# Mutating an antibody Fv against a RidA family protein

The target is a RidA family protein from Alphaproteobacteria: MVKRLNFPDIIDSDAPFTSVVVDDRYVFMAGVVAADTAVGQALLGDIAAETREVMETIGKLLGKIDLSMSDIVRVDVHLTDIKQMDAMNRVYGTFFEADAYPARTCVQSEGLYGGSLIEVTCVARLSTG

The starting Fv, numbered sequentially along each chain: VH: EVQLVESGGGLVQPGGSLRLSCAASGFTVSKYTIHWVRQAPGKGLEWVGLIYLGRGYTIYDPKFQDRATISADNSKNTAYLQMNSLRAEDTAVYYCARIENGAFSYWGQGTLVTVSS VL: DIQMTQSPSSLSASVGDRVTITCRASRDIGKYLNWYQQKPGKAPKVLIYYADELAEGVPSRFSGSGSGTDYTLTISSLQPEDFATYYCLQLYDLTFTFGQGTKVEIK

The two are predicted to dock like this:
């Protein structure tokens, strides 16, 4: 059975999306931007701060379903300026073990919600045992 | 080179109003949050609030929300802090600041506001 | 609001001393803490990002540590230019709050 979960204490939105969808072995997460949180809105314009807030928010959402960043298997990253990828990577990499990075795509996008510099979309996998 | 320059400070009587300016150069003010921080003489630092001009929103410390208005003019690359109903305890140096690497990495030199009868 | 309590409020030290300043948050702030140095008549200058990352151009005698609610700024061997006031700042939640400051004076 597909579970559709929202956690308004982490991301409070009336937009037509579900934060976390669990189906069989996989967890599909909505894209997260810094502008999704009040603190993130206060930090807009700084790629390091936006990346950290986005990744911390993803971690909090996963924690709601007893998962962690190590359960992520796929990541899509959208940047408004691809030249900021190295700066983003320096923060992004701290959320994973070096031998356990998820598969990732990183692309440039024309614009992101709320003036955010980065959006991260994740797929996680439930533990089998 | 990122620079922030505050101006508009001075002597004002209790109950008066003052508008401070934060002129930015080396970056586009509308792409960042711009913060105001103040420091009373001999005292610590106190965050006042911010503007993000890109979406036109402001956030304030509740202590200032009824008497402070933060705004910006993108054509002048400048942010503003309007303080009304000034009291003696509002005497302070007012700084504007911008975040980089998750900290206030850029500050102006500050502008002194003195509220005295 | 998250209260930030610095200890001590002031200290006297000699050149070459090891100086330790602590900052306690009223709840877990996830290392979203910065340290600043301020000299009289000047704007604050960032020393440490994210609890323990040294800012560019800051001497290696400065270091930060801590997690959760307890954070520390250490100056391993105090120099004449380090006599200043130091502030912590949390950027974990609104309203952003500074510690009250620690004045480091020459003994």
């Amino acid at each position: 059975m597909v579970k559709r979960l929202n956690f308004p204490d982490i991301i409070d939105s009336d937009a037509p999306f579900t934060s976390v969808v669990v189906d069989d072995r996989y967890v599909f997460m909505a894209g997260v931007v810094a502008a999704d949180t009040a603190v993130g809105q206060a930090l807009l314009g700084d790629i390091a701060a936006e990346t950290r807030e986005v990744m911390e928010t993803i971690g909090k959402l996963l924690g709601k379903i007893d998962l962690s960043m190590s359960d992520i298997v796929r990541v899509d990253v959208h940047l408004t300026d691809i030249k900021q990828m190295d700066a983003m990577n320096r923060v992004y990499g701290t959320f994973f073990e070096a031998d356990a990075y998820p598969a990732r795509t990183c692309v440039q996008s024309e614009g992101l919600y709320g003036g955010s510099l980065i959006e991260v979309t994740c797929v996680a996998r439930l533990s089998t045992g | 080179e990122v620079q922030l320059v505050e101006s508009g400070g001075g002597l004002v009587q209790p109950g008066g109003s003052l508008r401070l300016s934060c002129a930015a150069s080396g970056f586009t003010v509308s792409k960042y949050t711009i913060h105001w921080v103040r420091q009373a003489p001999g005292k610590g630092l106190e965050w006042v609030g911010l503007i993000y001009l890109g979406r036109g929103y402001t956030i304030y410390d509740p202590k200032f929300q009824d008497r402070a208005t933060i705004s910006a003019d993108n054509s002048k690359n400048t942010a503003y802090l309007q303080m009304n109903s000034l009291r003696a305890e509002d005497t302070a140096v007012y700084y504007c600041a911008r975040i980089e690497n998750g900290a206030f990495s850029y500050w102006g030199q500050g502008t002194l506001v003195t509220v005295s009868s | 609001d998250i209260q930030m309590t610095q200890s001590p409020s002031s200290l006297s030290a000699s050149v070459g001393d090891r100086v330790t300043i602590t900052c306690r948050a009223s709840r877990d702030i996830g290392k979203y803490l910065n340290w600043y140095q301020q000299k009289p008549g000047k704007a604050p200058k960032v020393l440490i990002y994210y609890a323990d990352e040294l800012a560019e151009g800051v001497p290696s005698r400065f270091s930060g540590s801590g997690s959760g609610t307890d954070y520390t700024l250490t100056i391993s061997s105090l120099q004449p230019e380090d006599f200043a006031t130091y502030y912590c700042l949390q950027l974990y939640d609104l309203t952003f709050t500074f510690g009250q400051g620690t004045k480091v004076e020459i003994k």

Every structure and binding outcome here comes from computation, not experiment.

## Candidate 1

Predicted binding after heavy Asn101→Val + light Glu53→Lys + light Tyr92→Arg + light Leu94→Ala is much weaker. No reliable pose emerges, so the explanation is inferred from the parent sequence. There, light Glu53 forms a salt bridge with target Arg52, which lysine would repel. Light Leu94 rests on target Ala38, which alanine may not reach.

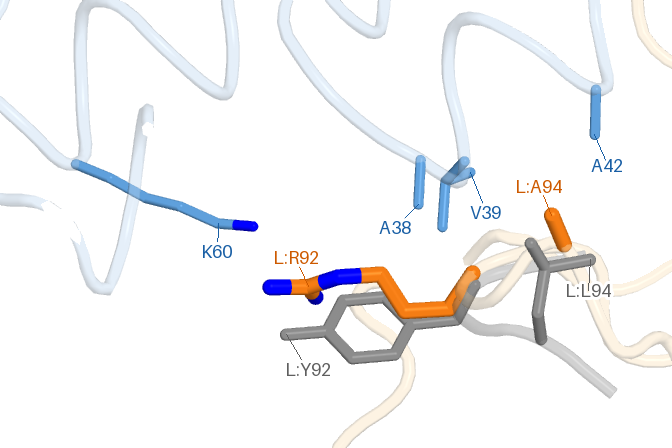
Light Tyr92→Arg and Leu94→Ala laid onto the parent pose near target Ala38, Val39 and Lys60, with old side chains gray, new ones orange and target residues blue. Here and below, any dashes link polar atoms that lie close in one sampled model; a bond that most other predictions lack is treated as absent in the text.

## Candidate 2

Against the parent sequence, heavy Tyr32→Glu + heavy Gly102→Asp + light Tyr32→His + light Leu94→Phe loses heavily on predicted affinity. The complex cannot be modelled convincingly. Both replaced tyrosines touched the target, the heavy one at Gly45 and the light one at Arg52 and Glu56, but no single mutation can be blamed.

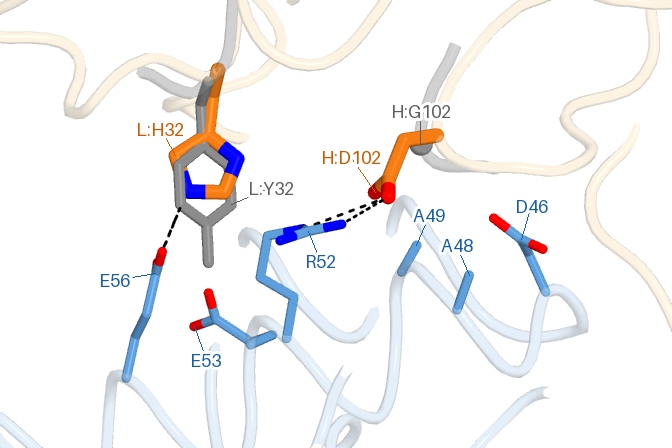
Light Tyr32→His and heavy Gly102→Asp with target Asp46, Arg52 and Glu56.

## Candidate 3

Heavy Tyr32→His + heavy Gly102→Glu is set against the parent sequence, and its computed binding is far superior. Histidine keeps the tyrosine's contact with target Gly45. In CDR-H3, Gly102 offered only a backbone hydrogen bond to target Asp46. Glutamate retains it, lies along target Ala48, Ala49 and Arg52, and takes over the Arg52 salt bridge from light Glu53.

A long acidic side chain suits small helical residues beside an arginine, so Glu102 is the likelier contributor, though it is not isolated. Both mutations are carried forward.

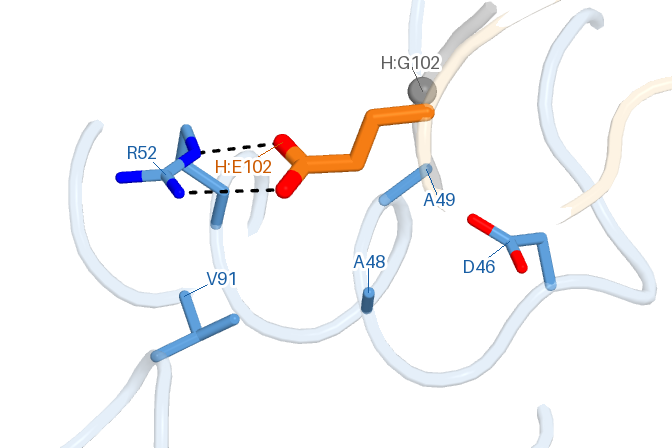
Heavy Gly102→Glu with target Asp46, Ala48, Ala49 and Arg52.

## Candidate 4

Introduce heavy Leu50→Thr + heavy Arg55→Asp + heavy Tyr57→Phe + heavy Asn101→Gln and you get no real shift in predicted binding. Thr50 still meets target Ala42, and Gln101 keeps the bond to target Asp46, which uses its backbone. Asp55 loses target Gly114, while Phe57 keeps Gln41 but loses Leu44. New contacts from heavy Ile59 and light Phe96 may compensate. The parent sequence stays.

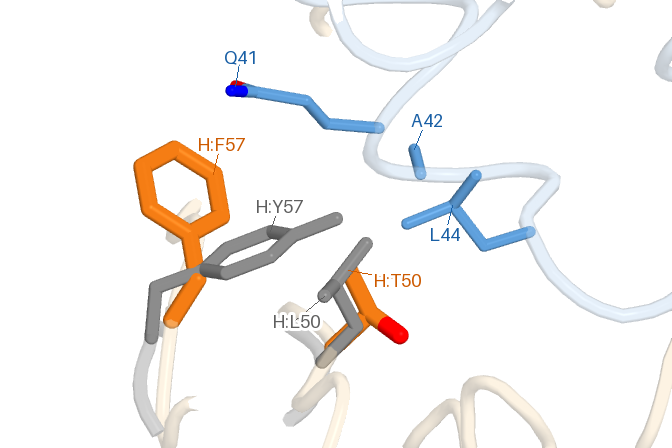
Heavy Tyr57→Phe and Leu50→Thr with target Gln41, Ala42 and Leu44.

## Candidate 5

In the modelled complex, heavy Leu50→Met + heavy Ile59→Met + heavy Ile99→His + light Asp93→Phe sharply reduces affinity. Heavy His99 hydrogen-bonds to target Asp46 but gives up isoleucine's nonpolar contact with Leu43. Met59 gains on target Ala42 as Met50 retreats, and light Phe93 only grazes it.

Heavy Thr33 also loses its hold on Ala42, and heavy Glu100 comes near the like-charged Asp46. One new hydrogen bond apparently cannot pay for that disruption.

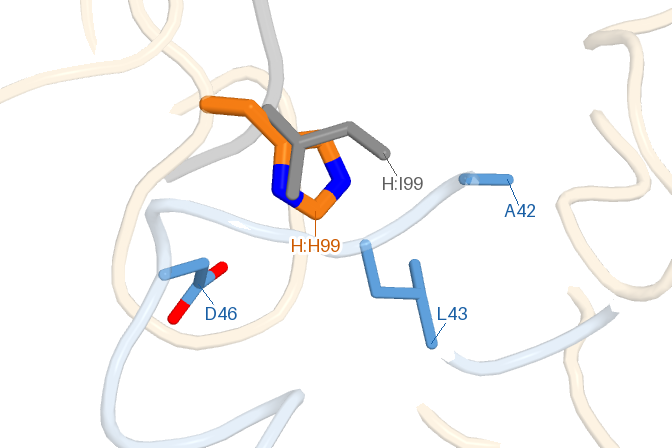
Heavy Ile99→His with target Ala42, Leu43 and Asp46.

## Candidate 6

Heavy Thr33→Ile + light Tyr50→Asn + light Asp93→Trp + light Phe96→Ile is expected to lower affinity greatly. The binding geometry is unresolved. In the parent sequence, heavy Thr33 nestles against target Ala42 and Leu44 and hydrogen-bonds to the backbone of both. Isoleucine is larger and has no hydroxyl. The light chain also loses aromatic rings that met target Arg52 and Ala42.

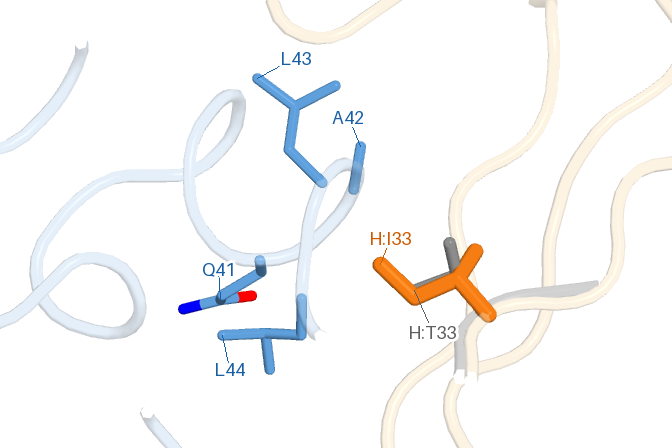
Heavy Thr33→Ile laid onto the parent pose beside target Gln41 through Leu44.

## Candidate 7

Predicted binding after light Glu53→His + light Phe96→Trp is about the same. Light Glu53 has already lost its salt bridge, and histidine only brushes target Arg52. The larger Trp96 ring keeps target Ala42 and adds Leu43. Meanwhile, light Tyr32 trades its Arg52 contact for a hydrogen bond to target Glu53. Neither mutation is kept.

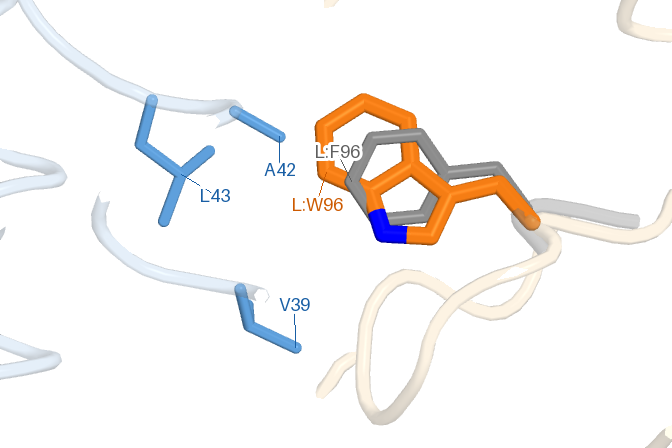
Light Phe96→Trp with target Val39, Ala42 and Leu43.

## Candidate 8

Against the parent sequence, light Tyr32→Glu + light Leu94→Ile roughly ties on computed affinity. Glu32 abandons tyrosine's contacts with target Arg52 and Glu56 and sits near Glu56's negative charge. Ile94 only skims target Ala38, Val39 and Ala42, where leucine fitted closely. Both look unfavorable, so the contacts do not explain the tie. The parent sequence stays.

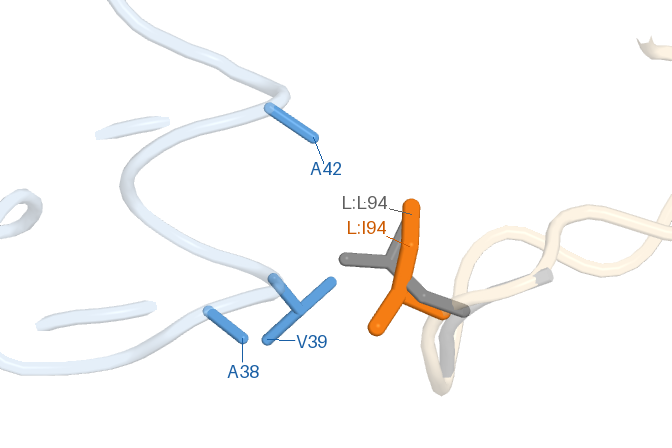
Light Leu94→Ile with target Ala38, Val39 and Ala42.

## Candidate 9

Set beside the parent sequence, heavy Glu102→Gln + light Tyr92→Ile shows far inferior predicted binding. Glutamine keeps the backbone bond to target Asp46 and still touches Ala49 and Arg52, but loses Ala48 and the salt bridge. Light position 92 makes only marginal contact before and after. Since glutamine is nearly glutamate's shape, the missing charge is the leading suspect, although Ile92 may contribute.

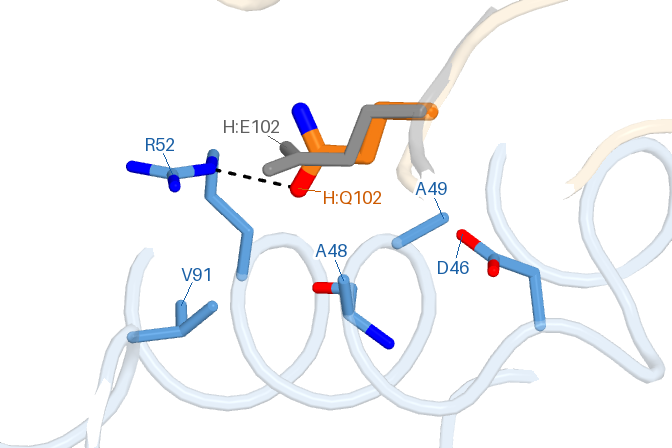
Heavy Glu102→Gln with target Asp46, Ala48, Ala49 and Arg52.

## Candidate 10

Introduce heavy Thr33→Lys + heavy Ile99→Val and you get a steep decline in predicted binding. The model finds no dependable placement. Lysine probably cannot fit its length and charge into threonine's spot by target Ala42 and Leu44. Valine also shortens the side chain that met target Leu43 and Asp46.

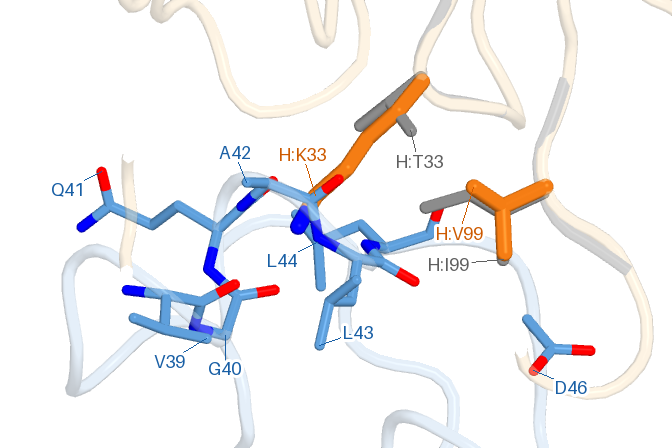
Heavy Thr33→Lys and Ile99→Val laid onto the parent pose near target Ala42, Leu43, Leu44 and Asp46.

## Candidate 11

For the modelled complex, heavy Thr33→Phe + heavy Ile99→Arg + heavy Glu102→Phe + light Tyr50→Glu is strongly affinity-reducing. With no trustworthy pose, the causes are uncertain. Phe33 may crowd target Ala42, and Arg99 brings charge toward nonpolar Leu43. Target Arg52 loses both its heavy Glu102 partner and the light Tyr50 ring, and the acid at light 50 does not rescue the candidate.

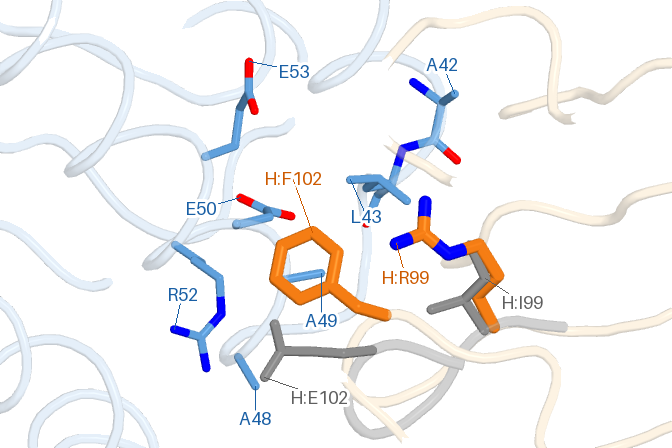
Heavy Glu102→Phe and Ile99→Arg laid onto the parent pose near target Leu43, Ala49 and Arg52.

## Candidate 12

Heavy Tyr52→Phe + heavy Arg55→Gln + light Tyr32→Asn + light Phe96→Trp is expected to raise affinity. In CDR-H2, Phe52 loses the hydrogen bond to the backbone of target Gly115 but stays against Leu44 and Gly115. Gln55 extends arginine's contact with target Gly114 to Gly115. Light Asn32 largely withdraws from target Arg52 and Glu56, while Trp96 again adds Leu43.

Closer coverage of the glycine loop and the nonpolar helix face may explain the gain. Trp96 brought no net benefit in candidate 7, so the credit belongs to the combination. All four mutations join the parent sequence.

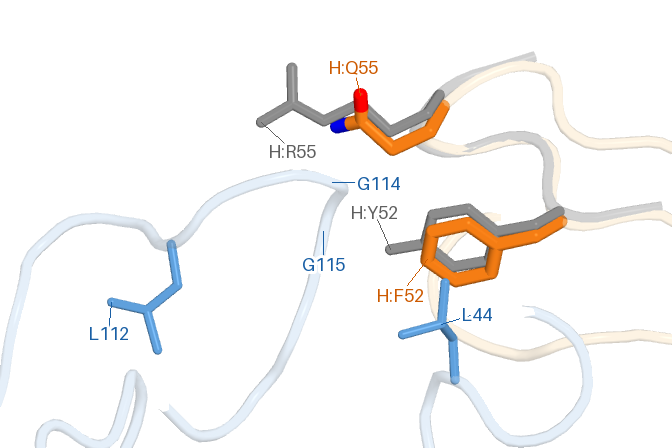
Heavy Tyr52→Phe and Arg55→Gln with target Leu44, Gly114 and Gly115.

## Candidate 13

Predicted binding after heavy Thr33→Gln + light Leu91→Gln is much weaker. No credible pose is found. Light Leu91 had only slight contact with target Val39, which points suspicion at heavy position 33. Glutamine can form hydrogen bonds, but is probably too long to reproduce threonine's fit against target Ala42.

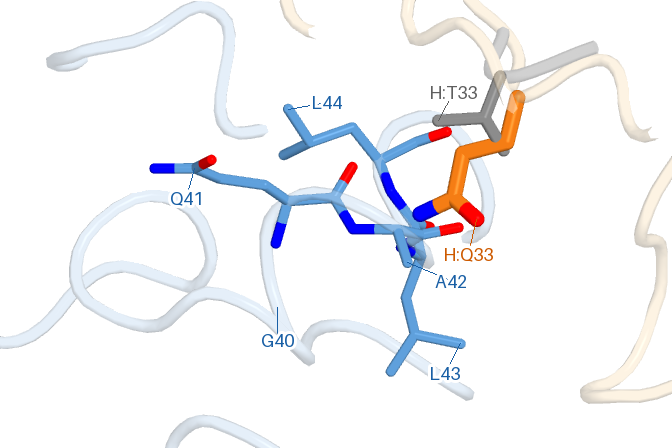
Heavy Thr33→Gln laid onto the parent pose beside target Gly40 through Leu44.

## Candidate 14

Against the parent sequence, heavy Tyr57→Arg + light Tyr50→Pro + light Tyr92→Gly + light Leu94→Phe loses by a wide margin on predicted affinity. Heavy Arg57 hydrogen-bonds to target Gln41 but loses Leu44 and Gly114. Light Pro50 leaves target Arg52, Gly92 remains marginal, and Phe94 keeps only Ala38 of leucine's three partners. Heavy Thr33 also slips from target Ala42, suggesting that the whole interface has shifted.

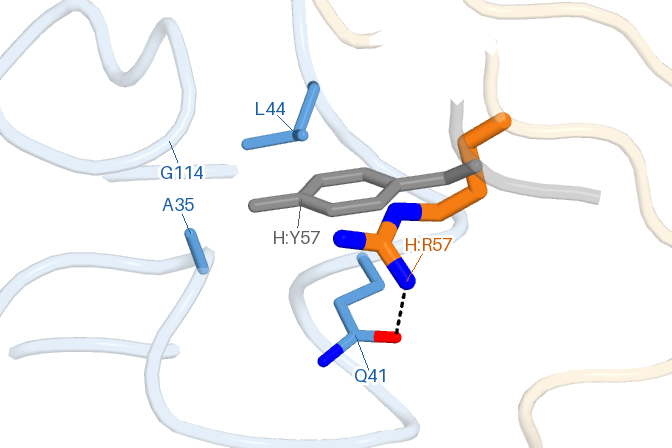
Heavy Tyr57→Arg with target Gln41, Leu44 and Gly114.

## Candidate 15

Compared with the parent sequence, heavy Thr28→Pro + heavy Tyr57→Arg gives practically indistinguishable computed binding. Position 28 makes no lasting target contact either way. Arg57 now only grazes target Gln41, and heavy His32 and Gln55 each lose a contact. The tie suggests that candidate 14 suffered mainly from its light-chain mutations. Neither mutation is kept.

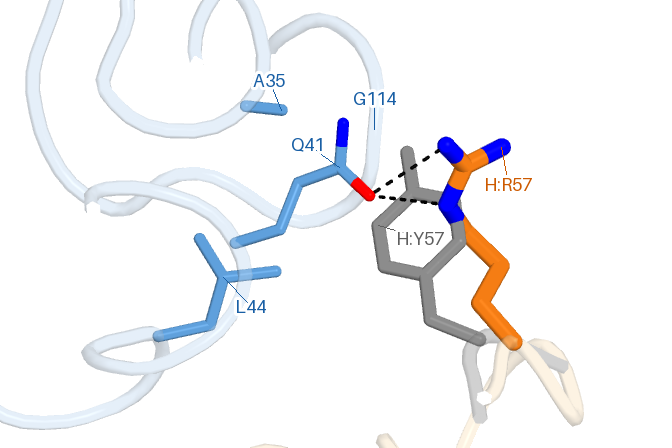
Heavy Tyr57→Arg with target Ala35, Gln41, Leu44 and Gly114.

## Candidate 16

Introduce heavy Gln55→Val + heavy Tyr57→Leu and predicted binding hardly moves. Val55 keeps target Gly114 but not Gly115, and Leu57 keeps Gln41 but not Leu44 or Gly114. These CDR-H2 contacts seem to contribute little, and the parent sequence stays.

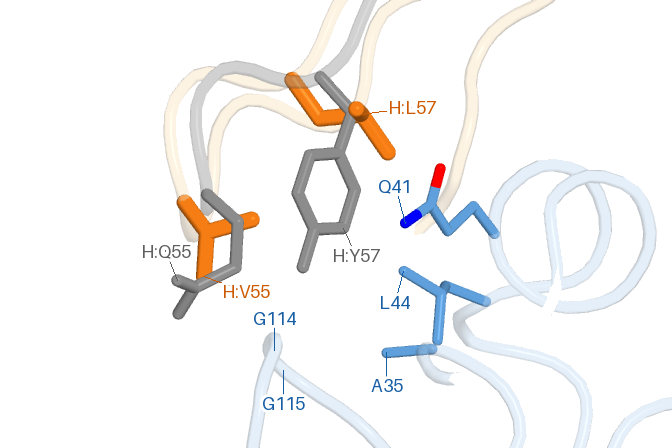
Heavy Tyr57→Leu and Gln55→Val with target Gln41, Leu44, Gly114 and Gly115.

## What the predictions favor

The best design is candidate 12, with a confidently modelled interface and far stronger predicted binding than the start. It carries heavy Tyr32→His + heavy Tyr52→Phe + heavy Arg55→Gln + heavy Gly102→Glu + light Tyr32→Asn + light Phe96→Trp.

Its sequence is: VH: EVQLVESGGGLVQPGGSLRLSCAASGFTVSKHTIHWVRQAPGKGLEWVGLIFLGQGYTIYDPKFQDRATISADNSKNTAYLQMNSLRAEDTAVYYCARIENEAFSYWGQGTLVTVSS VL: DIQMTQSPSSLSASVGDRVTITCRASRDIGKNLNWYQQKPGKAPKVLIYYADELAEGVPSRFSGSGSGTDYTLTISSLQPEDFATYYCLQLYDLTWTFGQGTKVEIK

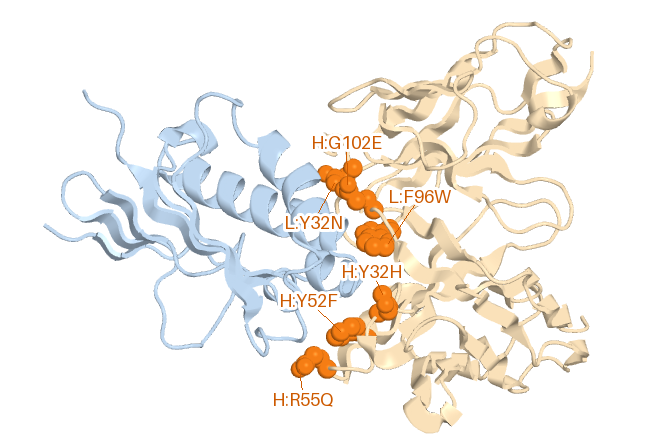
The final complex, with the target pale blue, the binder pale orange and side chains that differ from the start as orange spheres.

The predictions favor a close fit around target Ala42 through Asp46. Heavy Thr33 and His35 hydrogen-bond to the backbone there, and heavy Ile99 and the backbones of heavy 101 and 102 meet Asp46. Nonpolar side chains suit the adjoining surface: heavy Phe52 on target Leu44, light Leu94 on Ala38 and Val39, and light Trp96 on Ala42 and Leu43. At target Arg52, the preferred partners are a long acid, heavy Glu102, and an aromatic ring, light Tyr50.

Heavy 55 and 57 and light 32 tolerate varied side chains. The models argue against enlarging heavy Thr33, neutralizing heavy Glu102, or replacing heavy Ile99 or light Tyr50. Light Tyr92 also deserves caution, despite its slight contacts. Every candidate making one of these changes fared much worse in prediction, though always alongside other mutations.